Side-chain preferences of an antibody Fv modelled against a ribonuclease P protein

The surface covered by this antibody Fv on the ribonuclease P protein component from Flavobacteriales comprised a lysine-bearing strand, an adjoining loop with a tryptophan, and one face of a helix leading into the C-terminal tail. VL lay mainly over the strand and loop, and VH over the helix and tail. All structures were predicted, and effects on binding were computed from them rather than measured.

Target sequence: MPETPSFSFSKSERLKSKKLIEATFAAGQKFKAWPLVAKSMEAELPDDVRCQTLVSVSKRSFKRAVDRNRIKRLMREAWRLHKHTAYAALQKHEKQRALVLIYVGKELPTFEGMQASMQTLIAKMIEALEAPEPPQADPQNHG

Starting Fv: VH: QITLKESGPTLVKPTQTLTLTCTVSGFDLTKRGFHWIRQPPGKALEWLGVIGMFGHPDYNAAFMSRLTITKDNSKNQVVLTMNNMDPVDTATYYCAREGGQIYALLYWGQGTLVTVSS VL: DIQMTQSPSSLSASVGDRVTITCKASQDIMDDLAWYQQKPGKAPKLLIYDASTRVTGVPDRFSGSGYGTDFTFTISSLQPEDIATYFCQQYFTVPQTFGQGTKLEIK

Co-folded model of the target and the binder:
Amino acid sequence: MPETPSFSFSKSERLKSKKLIEATFAAGQKFKAWPLVAKSMEAELPDDVRCQTLVSVSKRSFKRAVDRNRIKRLMREAWRLHKHTAYAALQKHEKQRALVLIYVGKELPTFEGMQASMQTLIAKMIEALEAPEPPQADPQNHG
Amino acid sequence: QITLKESGPTLVKPTQTLTLTCTVSGFDLTKRGFHWIRQPPGKALEWLGVIGMFGHPDYNAAFMSRLTITKDNSKNQVVLTMNNMDPVDTATYYCAREGGQIYALLYWGQGTLVTVSS
Amino acid sequence: DIQMTQSPSSLSASVGDRVTITCKASQDIMDDLAWYQQKPGKAPKLLIYDASTRVTGVPDRFSGSGYGTDFTFTISSLQPEDIATYFCQQYFTVPQTFGQGTKLEIK
């Protein structure tokens, strides 16, 4: 059998609970890497699932369904390719998360730009798991 | 201790290219995005752009045609290049960085005044 | 682009007074709103981020509130060292944009 890890994005990894989606939008911890915003909340998920993810693009921002679907596809592809570092961090800290990824850009993205922003966003989320204190200035406090 | 310091010419002639360097100390450039902001004398701050932690820039569309932001991680430097300078570009230029979990601009350089005149 | 409109553009108050400055965004920016203090010849200093969170070390007399489009910055008891210009800034989307500033003077 191949030993190459799977980069799939399966049904069990998709956030579908309406109540959890609404709670995550309202009260989730915010992370930013323009043009992406993430909202992330602790969640009780099946034991073999570290994170359930939803991608979102506003009809108000992009009126054509083809454009919204293209953006969502790019977001899912970027997440699929880079999610493994997030999963490793969640496993290490024994955490499970609901995650909503929101596109706030004004124009259609390139995939290269989408990947860069996704990697930045994931890096920030991992950093927060390793330093769970409330947001604060870096230790250097120079006037 | 994180410090940012802008350096480059203080006087530039119209049509010339401005190059400013932000030298970063006490911080790994690969961990955060770095922004360029300017302030014309007596006026509001204007955001020029950012270069992300993985080297991807985003620019204010108003300056996009003549603006380049790059970084050199080995030198801890972020570089602003702005072509075709005009007297209206006279301003104090700042580099700035987000905080750890603070997405507003927590750290600022002292700024450098660039005057564009004949 | 998102316009940030501050009110008032200048303000004169006495030591000990409560000072209020408002900032209105031209569209919903959630809580992605910061307040900066800038003294002449100096770079801006971040005081408040995410509309209401004080940076560590900023005195308790400085506070912020708001969500969406309407934001308020308050100095509960004005001190002489608070003479400065104050700016709001949105960082919800690019380009990030700043208010025009409010110049604060002591009577």

Residues are numbered sequentially along each chain, not by an antibody scheme. Binder residues carry the prefix VH or VL, and those without one belong to the target. Initially, VL D31 and VL D32 formed salt bridges with the strand lysines, VH M53 and VH F54 rested on the helix, and VH Y103 lay between strand and helix. Each variant was compared with the reference, the best design up to that point.

1. VL T93D, in CDR-L3, was predicted to boost binding. The threonine had rested against W34, whereas the aspartate hydrogen-bonded to it and formed a salt bridge with K106. These polar contacts probably helped, although the pose also shifted and contacts with the tail were rearranged. The variant became the reference.

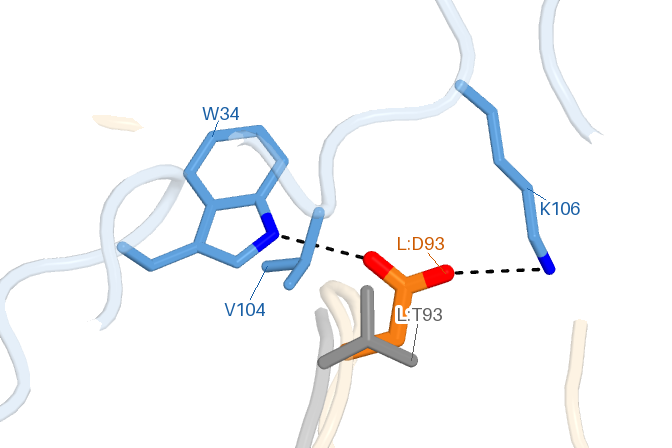
VL T93D beside W34, V104 and K106, with the old side chain in gray, the new one in orange and target residues in blue. In every panel, a dashed line is a polar contact in that particular model; the discussion ignores those that don't recur across predictions.

2. Together, VH D58L in CDR-H2 and VL D32W in CDR-L1 were predicted to be neutral. The leucine lay against W34, as the aspartate had. In a shifted pose, the new tryptophan replaced salt bridges to K30 and K32 with packing against both lysines and V37. Packing may have offset the lost charge pairing, but neither substitution was tested alone, and neither was kept.

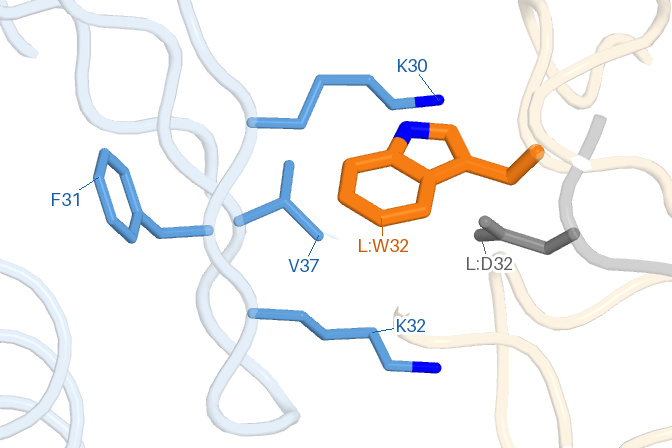
VL D32W with target residues K30, F31, K32 and V37.

3. The CDR-L3 variant VL V94Y underperformed in silico and was set aside. Both side chains contacted W34, but with tyrosine the pose moved and VH Y107 parted from Q136. The larger ring found no new partner and may have fitted less easily against the tryptophan.

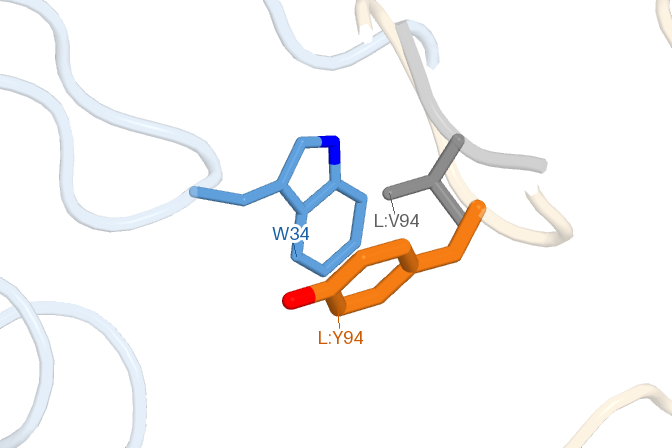
VL V94Y next to target residue W34.

4. VH Y103L, in CDR-H3, was predicted to be strongly deleterious. The tyrosine had packed against F31, K32 and K124, linking strand to helix. With leucine the complex could not be modelled reliably, so its contacts were unknown. A shorter, wholly nonpolar side chain may be a poor match for a site flanked by lysines.

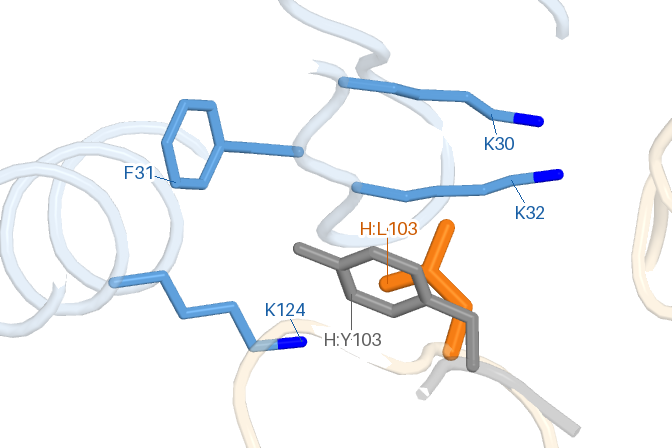
VH Y103L with target residues K30, F31, K32 and K124.

5. Arginine at the same position, VH Y103R, was predicted to diminish binding sharply. Again no dependable pose emerged to show what replaced the tyrosine's contacts. Repulsion from K32 and K124 was a plausible cause, and the reference kept its tyrosine.

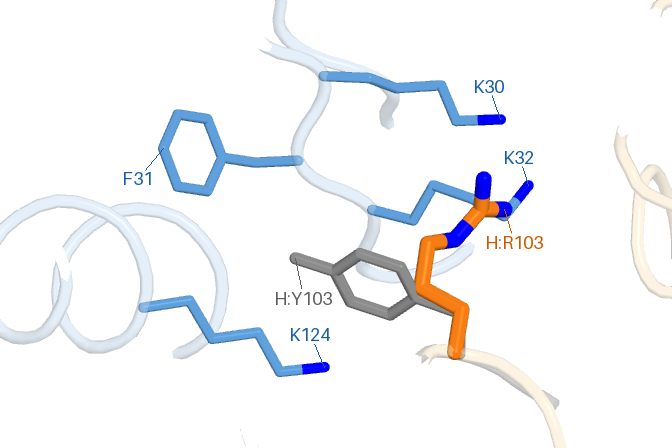
VH Y103R laid onto the reference pose, with target residues K30, F31, K32 and K124.

6. VH G33I, in CDR-H1, outperformed the reference in silico and was carried forward. The glycine had made no persistent contact, and the isoleucine only grazed T120 and K124. Around it, however, K124 gained packing from VH M53 and hydrogen bonds from the backbones of VH G99 and VH G100, while losing its salt bridge to VH E98. The benefit may therefore have been indirect, with the added bulk settling neighbouring loops around this lysine.

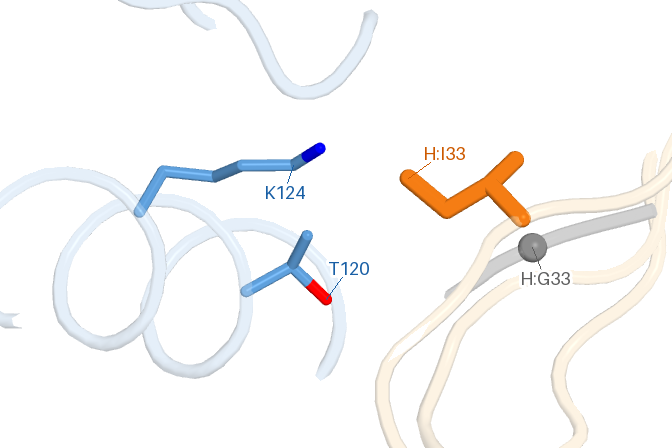
VH G33I near target residues T120 and K124.

7. The CDR-H3 substitution VH G99D was predicted to be harmful and was not retained. The glycine backbone had hydrogen-bonded to K124, but the aspartate lost that bond and merely brushed P135 and Q136. The salt bridge from VL D93 to K106 also disappeared. Glycine may permit a loop conformation that aspartate adopts less readily.

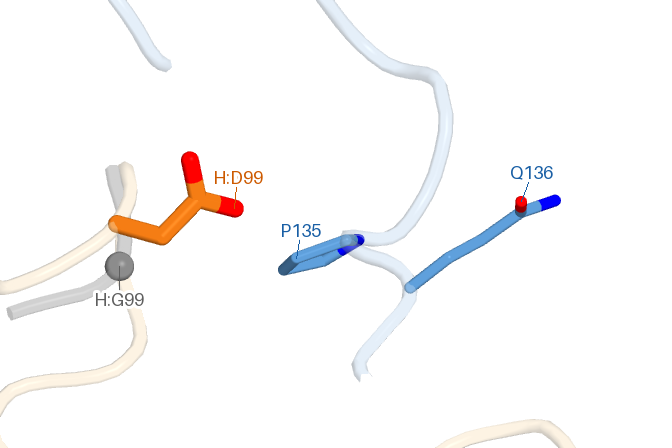
VH G99D with target residues P135 and Q136.

8. With VL D93W, predicted binding was greatly diminished. The tryptophan lay against V104 and K106, giving up the hydrogen bond to W34 and the salt bridge to K106. Across the interface, CDR-H3 lost its hydrogen bonds to K124, and new salt bridges elsewhere did not compensate. The position appeared ill suited to a bulky aromatic group, and the aspartate stayed.

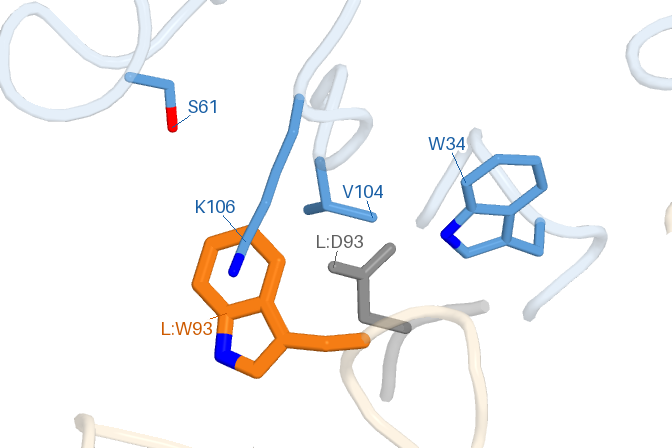
VL D93W among target residues W34, S61, V104 and K106.

9. VH D58Y was predicted to be beneficial. Where the aspartate had touched only W34, the tyrosine covered both W34 and P35, although VL F92 lost contact with V104. Aromatic rings pack well against tryptophan and proline, which probably explained the gain. The substitution entered the reference.

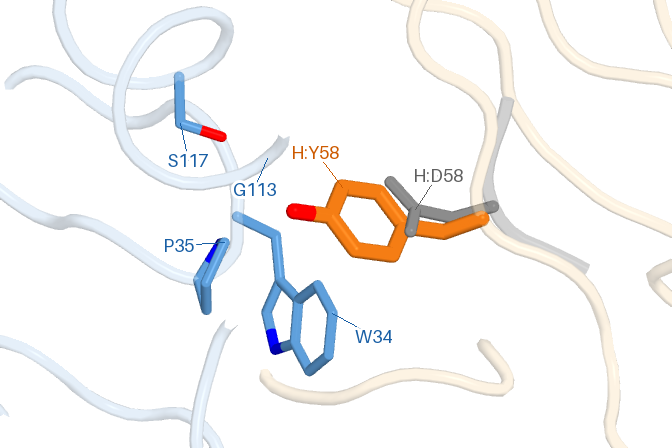
VH D58Y with target residues W34, P35, G113 and S117.

10. VH Y103F underperformed in silico and was discarded. Phenylalanine preserved the packing against F31, K32 and K124 and also reached K30, so its own contacts did not explain the decline. Nearby, K124 exchanged its hydrogen bond to VH G100 for a salt bridge to VH E98. Since only a hydroxyl was removed, a polar group may be useful between these lysines.

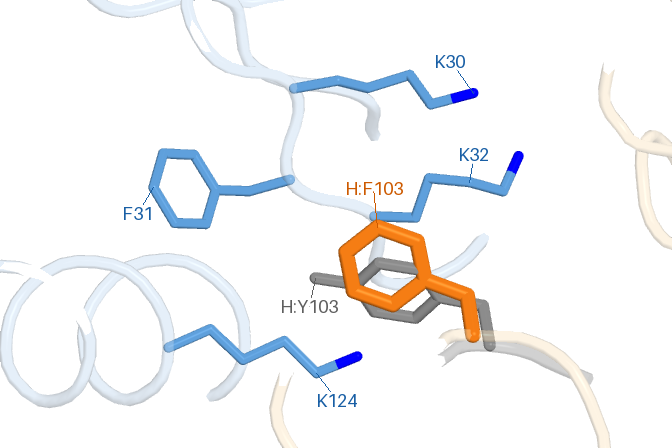
VH Y103F beside target residues K30, F31, K32 and K124.

11. In CDR-H1, VH R32Y was predicted to be harmless but offered no advantage, leaving the reference unchanged. The arginine had formed a salt bridge with E127, whereas the tyrosine found no lasting partner. That bridge seemed to contribute little, as is common for charge pairs exposed to water.

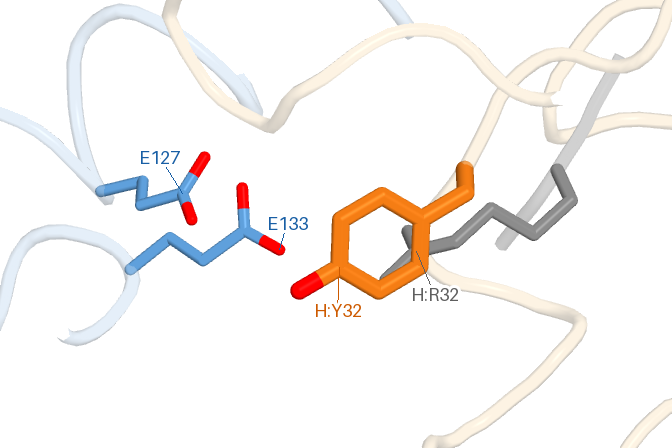
VH R32Y with target residues E127 and E133.

12. The CDR-H2 pair VH F54Y and VH H56A was predicted to be highly deleterious and was rejected. The tyrosine retained the phenylalanine's contact with Q119 but not with T120, and the alanine lost the histidine's packing against G113 and A116. The pose shifted, and VH Y58 separated from P35. Reduced coverage of the helix was a likely cause, though this variant could not apportion the loss between the substitutions.

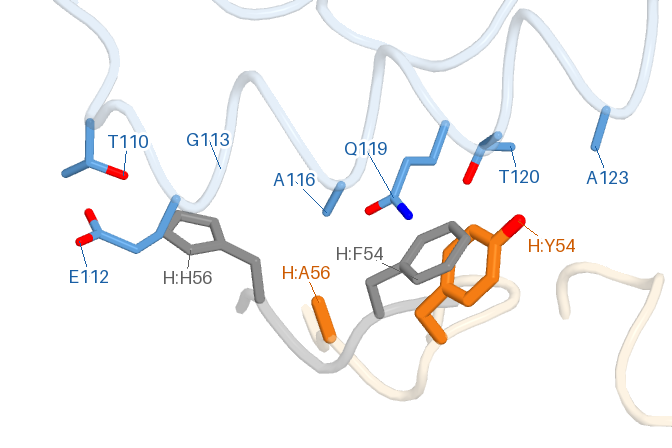
VH F54Y and VH H56A with target residues including G113, A116, Q119 and T120.

13. VH G100A, in CDR-H3, performed on a par with the reference in silico and was not adopted. Alanine made the same backbone hydrogen bond to K124 as glycine, suggesting that there was room for a methyl group but little for it to do.

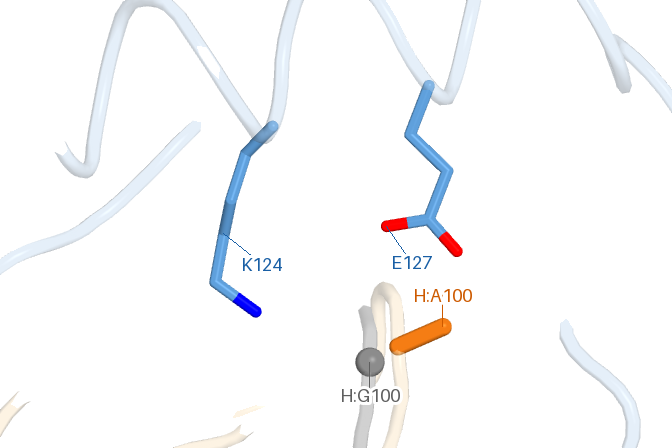
VH G100A near target residues K124 and E127.

14. The predicted effect of VL D93S was neutral, so the aspartate remained. In this reference its steady contact was the hydrogen bond to W34, and serine instead packed against that residue in a shifted pose. A negative charge thus seemed dispensable if the side chain stayed small and polar. The contacts did not reveal why threonine had fared less well earlier.

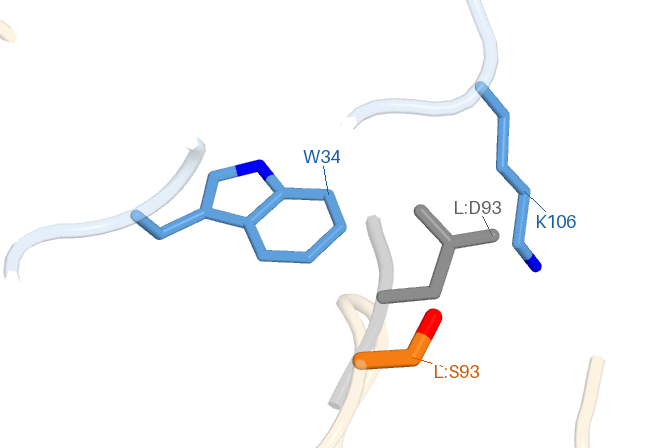
VL D93S with target residues W34 and K106.

15. Combining VH Y103D with VL M30E, in CDR-L1, was predicted to boost binding, and both were kept. The aspartate gave up contact with F31, stayed against K32 and formed a salt bridge with K124. The glutamate paired with K30, where methionine had made no stable contact. As the pose shifted, VH E98 regained K124 and VH F54 reached A116, while the hydrogen bonds from VH G100 and VL D93 were lost. Better charge complementarity with the lysines was the likely explanation, but neither substitution could be credited alone.

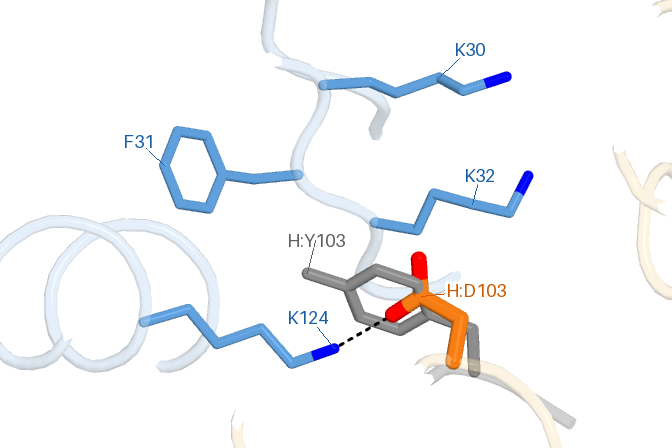
VH Y103D among target residues K30, F31, K32 and K124.

16. VH R32Y together with VH F54Y left predicted binding about the same, and the reference stood. The salt bridge to E127 was again lost, while VH Y54 kept the phenylalanine's contacts with A116, Q119 and T120 despite a shift in pose. This tolerance hinted that VH H56A, alone or in combination, lay behind the decline in variant 12, although the backgrounds differed.

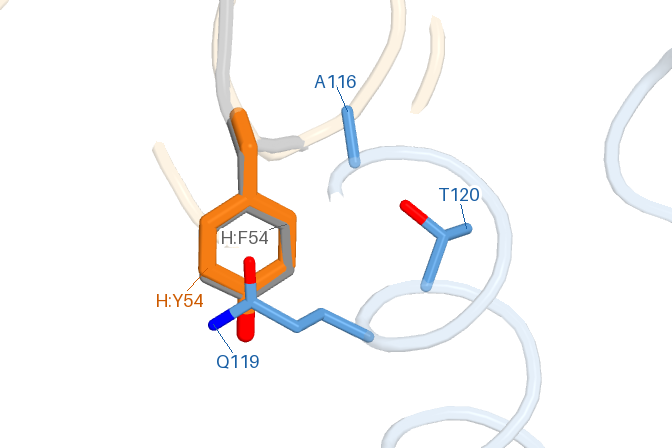
VH F54Y beside target residues A116, Q119 and T120.

The best design overall was variant 15, which carried VH G33I, VH D58Y, VH Y103D, VL M30E and VL T93D. It far outperformed the starting Fv in silico, and its interface was predicted with confidence.

Final Fv: VH: QITLKESGPTLVKPTQTLTLTCTVSGFDLTKRIFHWIRQPPGKALEWLGVIGMFGHPYYNAAFMSRLTITKDNSKNQVVLTMNNMDPVDTATYYCAREGGQIDALLYWGQGTLVTVSS VL: DIQMTQSPSSLSASVGDRVTITCKASQDIEDDLAWYQQKPGKAPKLLIYDASTRVTGVPDRFSGSGYGTDFTFTISSLQPEDIATYFCQQYFDVPQTFGQGTKLEIK

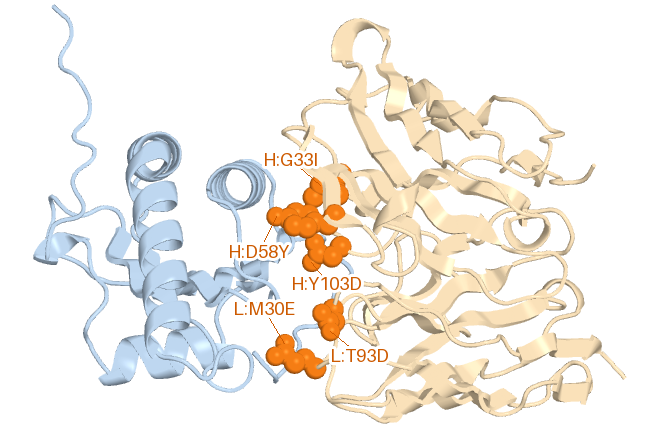
The whole final complex, with the target in pale blue, the binder in pale orange and side chains that differ from the start as orange spheres.

Taken together, the predictions favored a binder that met the target's lysines with acidic side chains: VL E30, VL D31 and VL D32 at the strand bearing K30 and K32, and VH E98 and VH D103 at K124. Around W34 and P35 they favored tyrosine at VH 58, the compact valine at VL 94, and aspartate or serine at VL 93. The helix was best covered by isoleucine at VH 33 alongside VH M53, an aromatic ring at VH 54 and histidine at VH 56, while the salt bridge from VH R32 appeared optional. The predictions argued against large aromatics at VL 93 and VL 94, aspartate in place of VH G99, and loss of CDR-H2 packing on the helix. At VH 103 they disfavored phenylalanine and especially leucine and arginine, preferring tyrosine or, in company with VL E30, aspartate.